Q: The target is an AAA family ATPase from Phascolarctobacterium, possibly a single domain of it: MQGFKQESFLADEKNAADKNPKNFSNSCQVVSFFSPKGKSGRTTLIVNLALALVRITGEPVGIIDADTHFADMDAFLNIDPQSTIVEALRDLSYLKPGTLLDYFEEAVPNVYVLCGAKTPQQAAYVEPEGLTQLIKMARSSFRYVLVDMAPGFNPISIAVAEASQNVFLTAMADNAFEVQHLRRAMEIFESLDNYQQRVGCIISRLQPDMHHARELENQIGCPVMLLPNEYMLCAEAANNGRMALDVGPGSPLTAQIERLAQKLCPEGR

The starting design is an 83-residue minibinder: MRRRDDDDSELDEEILELIEQFAKSLKKAIEEGDPERYRFLERLLRKIIPKNPLDPEPVSRILRKFMDNPQYEKVKKAIRKVI

Predicted complex (target, then binder):
Amino acid sequence: MQGFKQESFLADEKNAADKNPKNFSNSCQVVSFFSPKGKSGRTTLIVNLALALVRITGEPVGIIDADTHFADMDAFLNIDPQSTIVEALRDLSYLKPGTLLDYFEEAVPNVYVLCGAKTPQQAAYVEPEGLTQLIKMARSSFRYVLVDMAPGFNPISIAVAEASQNVFLTAMADNAFEVQHLRRAMEIFESLDNYQQRVGCIISRLQPDMHHARELENQIGCPVMLLPNEYMLCAEAANNGRMALDVGPGSPLTAQIERLAQKLCPEGR
Amino acid sequence: MRRRDDDDSELDEEILELIEQFAKSLKKAIEEGDPERYRFLERLLRKIIPKNPLDPEPVSRILRKFMDNPQYEKVKKAIRKVI
């Protein structure tokens, strides 16, 4: 009959430990976003994708704003962060997964954001090796880690791509040069010998064109998803501190973001 | 003679941008005395460049930024090895 006493005590400790330090290290997907030139629409995509993933899985999602040029996650989400990626990297050598979470801001339930560097001088603290270690540590706290990067090819974008299970190349389709840059980006990221990632392309347009998507896939060499450009929806959401998923559920844009989230969910639910 | 394929090959600017950014990062690692960061960067560079052939002239322009500075011979050597 001692099982009751031991079960009660161990269950309390186990439940507290399981809830507080859930470990996602074996199941976390690192998903990164890269563009050769611009970043417009990518912030909207990332924050709404994070929310969609939380709604599908019920599990926490972390966003790391590693845009060393124009970190804007805090402004976009109307957050006044206590800590940024700079403090996390400075303190990294003595952090543990549980204490790393204290550097993230919870933007909405289960969506956590590590905000980016605010000045170019502080952005210099974002080095590729340190960022890789930060991402690795974050994997234990989140079912998904979404990483946003500055546009362009640099050691940070290569290191993040190497650490990612999925890399999404982003561009606006109204610029023919961006499509050419995506093919080259695809080739660069496929050069990583030990990558286990899938490389996909997300191309923003005013109206989706299914025939155009297949032509782009052939030209680029990876799967392409077209995101409709719903400027008025996105502006209404941003101006009111709301998520586009909530302002326009079932819209062409939000439906595509939800489809992307479903593709990233191995449970298929 | 109007081999402005090099102008169209300016669309290979992604790799050249990488080379320049890696050179800057390797230089910073030397200046800060951080050999672990240097080795990490060199490893990444070795993964990327041999599989992405380059026009040698733009790379030579990047290397000339370090030409007469012996402090950065390791950076110049690392990039030359990959080309």

Where do they meet?

A: Two binder helices lie across a target patch that includes the nonpolar Pro128, Phe153, Pro155, Ile158, Ala159, Ile188 and Leu192, along with the charged Glu127, Glu129, Glu162 and Arg184. All structures and changes in binding described here are computed, not measured.

Q: Binder Lys51, at the end of helix 2, rests against the target's Ser191. What does mutating Lys51 to Glu do?

A: It is predicted to diminish binding. Glu51 finds no stable partner, and the binder also loses the hydrogen bond from Asn52 to Ser191 and the contact of Phe22 with Ile158. A shorter, negative side chain may suit this edge poorly, given the target's nearby Asp193.

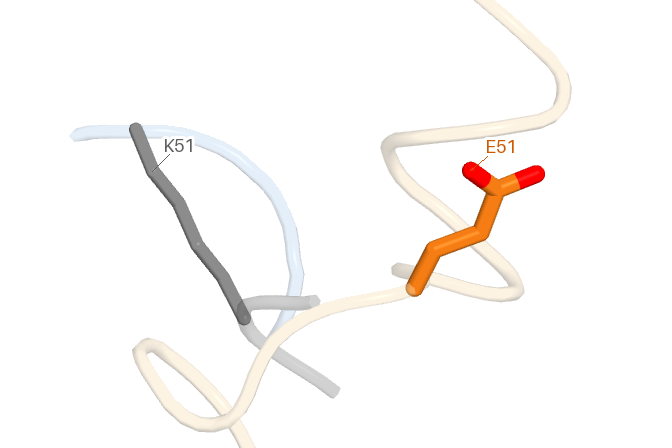
Lys51 to Glu, with the old binder overlaid on the new pose, the old side chain gray and the new orange; target residues, blue in these close-ups, are too distant to appear. Only one of the repeated predictions is pictured each time, with dashes for its possible hydrogen bonds; the description keeps to bonds found in a majority of the models.

Q: Binder Phe40, in helix 2, sits against the target's Pro128, Glu129, Thr132 and Ala159. How does Phe40 to His fare?

A: The variant ranks far worse, and no reliable binding arrangement emerges. Histidine is smaller and more polar, so it probably cannot replace a phenyl ring against proline and alanine.

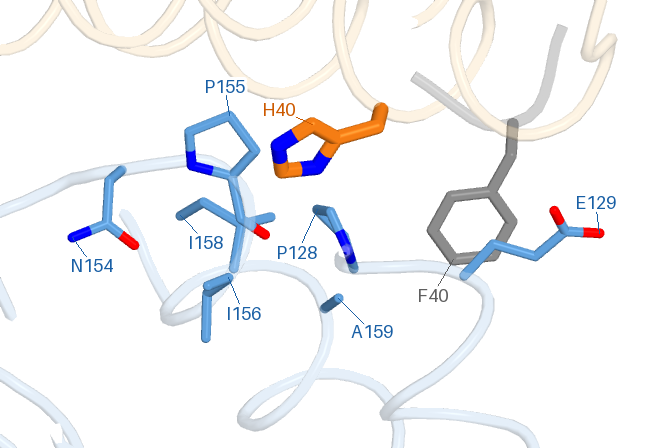
Phe40 to His, overlaid on the earlier pose, with target residues including Pro128, Glu129 and Ala159.

Q: Binder Pro50, late in helix 2, has no lasting contact with the target. What about Pro50 to Val?

A: This mutation is predicted to boost binding, and the variant becomes the running best. Val50 also stays clear of the target, but contacts shift elsewhere. Binder Asp7 gains a salt bridge with Arg183, and Leu11 meets Glu187 and Ile188, while Glu14 leaves Phe153, Ile15 leaves Ile188 and Leu44 leaves Ile158. Proline lacks the backbone NH that helices use for hydrogen bonding, so replacing it may help indirectly, through the binder's shape.

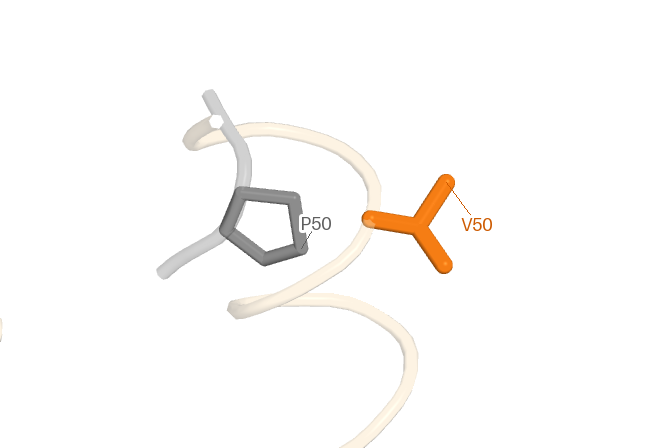
Pro50 to Val, with no target residue near enough to show.

Q: With Val50 carried forward, binder Leu44 in helix 2 touches the target's Ala159. What follows from Leu44 to Trp?

A: A large predicted loss. Trp44 reaches Ile158, Glu162, Ser191 and Leu192 and hydrogen-bonds to Glu162, but it leaves Ala159 and the binder shifts. Some new contacts form elsewhere, while the binder's Asp7 loses Arg183 and Glu10 loses a contact with Arg184. The bulky ring probably fits only by displacing the binder.

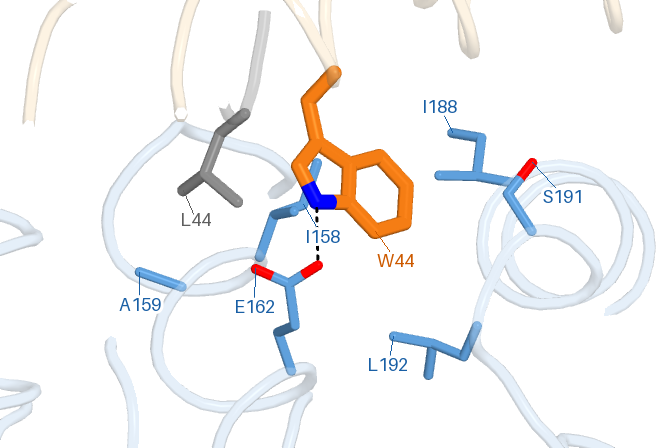
Leu44 to Trp, among the target's Ile158, Ala159, Glu162, Ile188, Ser191 and Leu192.

Q: Binder Glu10, in helix 1, lies against the target's Arg184 and forms a salt bridge with it. And if Glu10 is changed to Asn?

A: That is predicted to be neutral, so Glu10 stays. Asn10 still touches Arg184 without the charge pairing, and binder Ile15 regains Ile188. The salt bridge seems to contribute little.

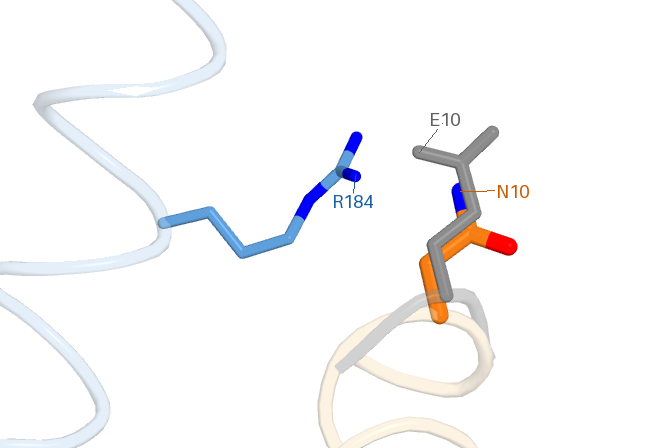
Glu10 to Asn, beside the target's Arg184.

Q: Binder Leu41, in helix 2, leans on the target's Pro128. How does Leu41 to Thr compare?

A: It is inferior to the running best by the score. Thr41 makes no consistent target contact, and the bridge from binder Asp7 to Arg183 disappears. Threonine is likely too short and polar to cover the proline ring.

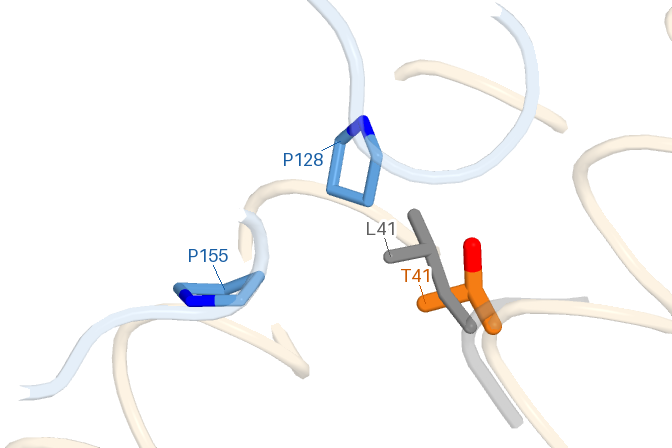
Leu41 to Thr, with the target's Pro128 and Pro155.

Q: Binder Arg37, in helix 2, lies along the target's Glu127 and Glu129, making a salt bridge with Glu127. What happens with Arg37 to Glu?

A: The mutation is predicted to be strongly deleterious, and the binder cannot be placed with confidence. Losing the positive charge is a likely cause, perhaps compounded by repulsion from the target's glutamates.

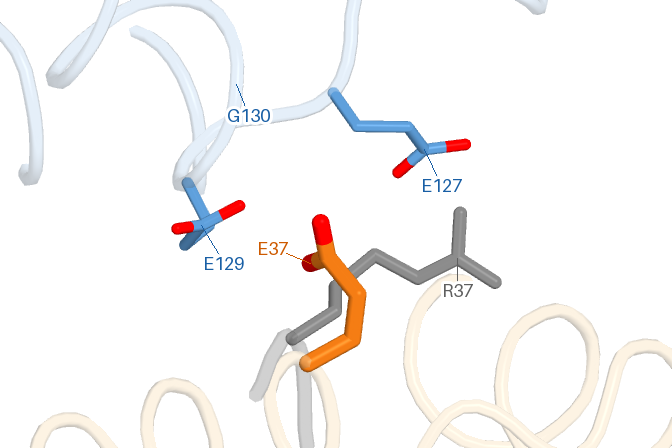
Arg37 to Glu, overlaid on the earlier pose, near the target's Glu127, Glu129 and Gly130.

Q: And Arg37 to Met, an uncharged side chain facing those same glutamates?

A: This ranks far worse too. Met37 keeps contact with the target's Glu129 but not Glu127, and binder Leu11 loses Ile188. Since a neutral replacement also costs so much, the salt bridge itself appears to matter.

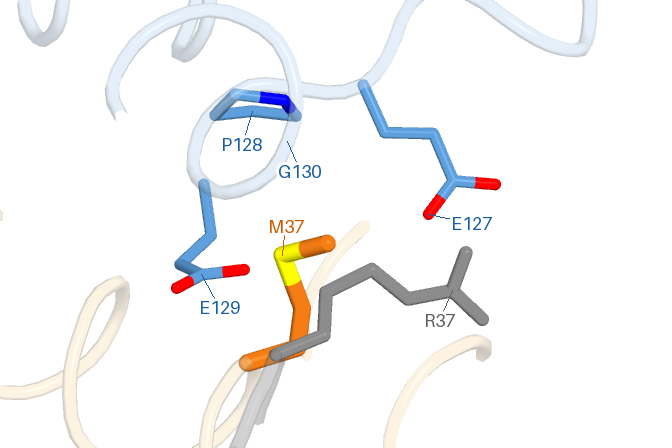
Arg37 to Met, with the target's Glu127, Pro128, Glu129 and Gly130.

Q: Binder Ile48, in helix 2, contacts the target's Ile158 in the running best. What is the effect of Ile48 to Trp?

A: Binding is predicted to diminish. Trp48 keeps Ile158 and adds Ile188, Phe189, Ser191 and Leu192. Binder Leu44 regains Ile158, while Asp7 loses its bridge to Arg183. The broader contact doesn't explain the loss, though the ring may crowd the site.

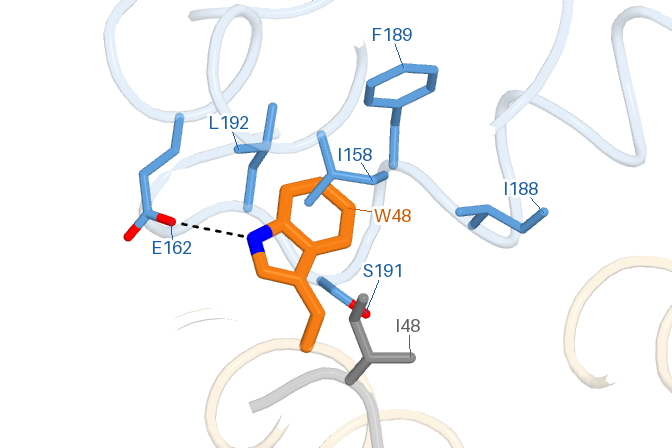
Ile48 to Trp, among the target's Ile158, Glu162, Ile188, Phe189, Ser191 and Leu192.

Q: Binder Asp7, early in helix 1, forms that salt bridge with the target's Arg183. What does Asp7 to Leu do?

A: The variant ranks about level with the running best and is not kept. Leu7 has no persistent partner, and binder Leu11 loses Glu187. This peripheral bridge looks dispensable, perhaps because water competes for exposed charges.

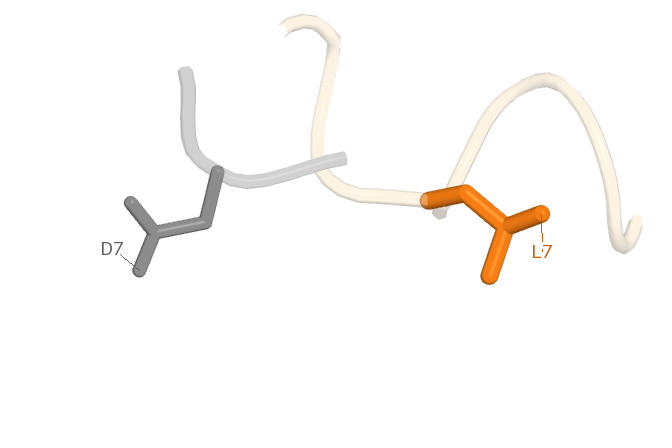
Asp7 to Leu, with the old binder overlaid on the new pose and no target residue within drawing range.

Q: Back at binder Glu10, paired with the target's Arg184, what about Glu10 to Arg?

A: The predicted effect is neutral, and Glu10 is retained. Arg10 touches Arg184 despite their shared positive charge. Negative, neutral and positive side chains all rank similarly here, suggesting that charge matters little at this position.

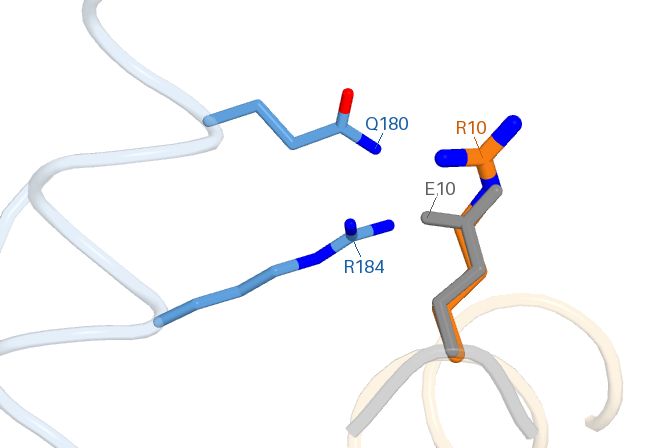
Glu10 to Arg, near the target's Gln180 and Arg184.

Q: Binder Phe22, in helix 1, covers the target's Pro155 and Ile158. How does Phe22 to Asn turn out?

A: The predicted loss is large, with no dependable model of the complex. A small polar amide probably cannot cover this hydrophobic surface, and the packing between the binder's own helices might suffer as well.

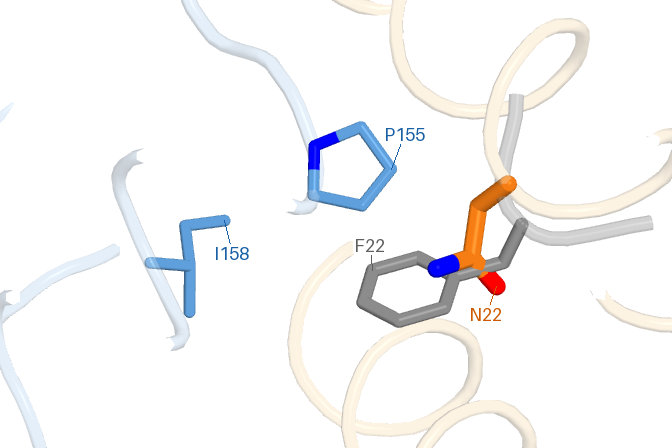
Phe22 to Asn, with the target's Pro155 and Ile158.

Q: Returning to binder Asp7 and its bridge to the target's Arg183, what does Asp7 to Thr give?

A: Essentially no predicted change, so Asp7 remains. Thr7 only grazes the target's Glu187, which binder Leu11 no longer contacts. As with leucine, giving up the bridge seems to cost little.

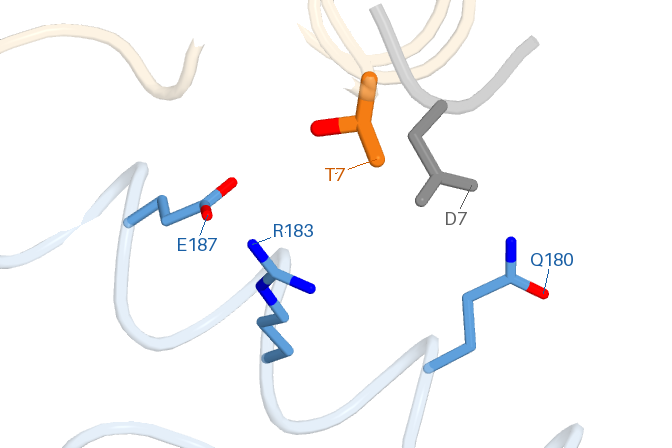
Asp7 to Thr, with the target's Gln180, Arg183 and Glu187.

Q: Binder Leu44 sits on the target's Ala159. What about Leu44 to Ile, its isomer?

A: It is far inferior by the score. Ile44 touches Glu162 instead of Ala159. Isoleucine matches leucine in size but branches closer to the backbone. Both it and tryptophan lose Ala159, which suggests that this spot needs leucine's particular shape.

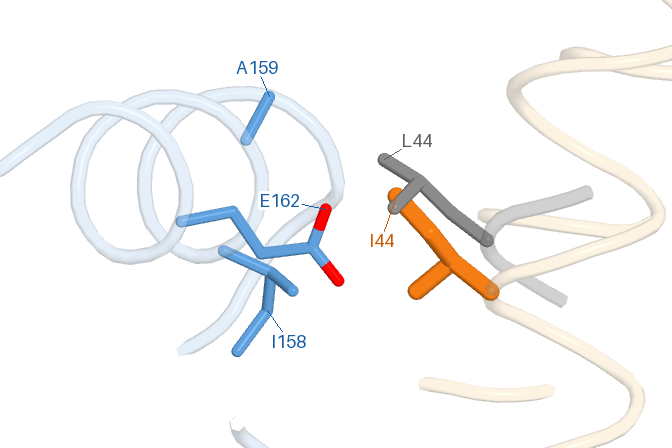
Leu44 to Ile, beside the target's Ile158, Ala159 and Glu162.

Q: Binder Glu36, in helix 2, is close to the target's Glu129, also negatively charged. What comes of Glu36 to Ala?

A: The variant ranks better and becomes the running best. Ala36 just brushes Glu129, so the predicted gain probably comes from relieving repulsion. Alanine's preference for helices may also help.

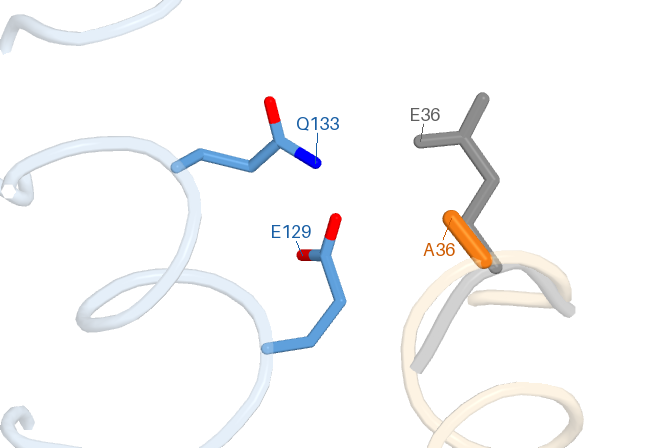
Glu36 to Ala, near the target's Glu129 and Gln133.

Q: Which design is best overall?

A: The one combining Pro50 to Val with Glu36 to Ala. It ranks better than the start, and its interface is confidently predicted. Its sequence is: MRRRDDDDSELDEEILELIEQFAKSLKKAIEEGDPARYRFLERLLRKIIVKNPLDPEPVSRILRKFMDNPQYEKVKKAIRKVI

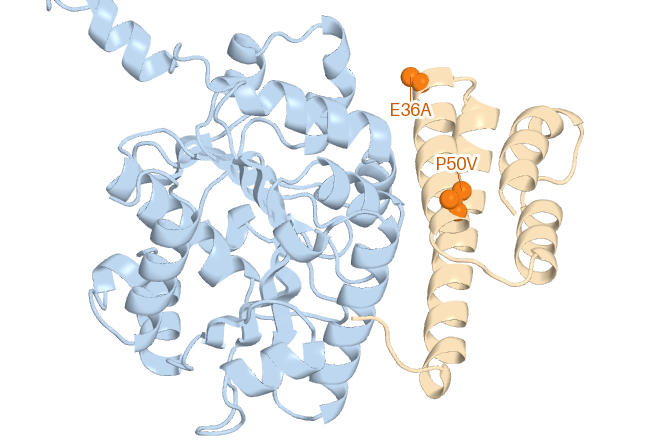
The final complex, with the target pale blue, the binder pale orange, and the changed side chains Ala36 and Val50 as orange spheres.

Q: What does this target want from a binder?

A: The predictions favor a closely fitted hydrophobic center: binder Phe22 on the target's Pro155 and Ile158, Phe40 on Pro128 and Ala159, Leu41 on Pro128, Leu44 on Ala159, and Ile48 near Ile158 and Leu192. They disfavor smaller polar side chains at 22, 40 and 41, tryptophan at 44 or 48, and even isoleucine at 44.

Around that center, they favor a positive side chain at binder position 37, where arginine pairs with the target's Glu127, and lysine over glutamate at 51. Binder Arg43 and Lys47 also form salt bridges with Glu162, though neither is tested by mutation. Binder positions 7 and 10 tolerate varied side chains. Finally, the predictions favor avoiding negative charge at 36, beside the target's Glu129, and choosing valine over proline at 50, even though that position makes no direct contact.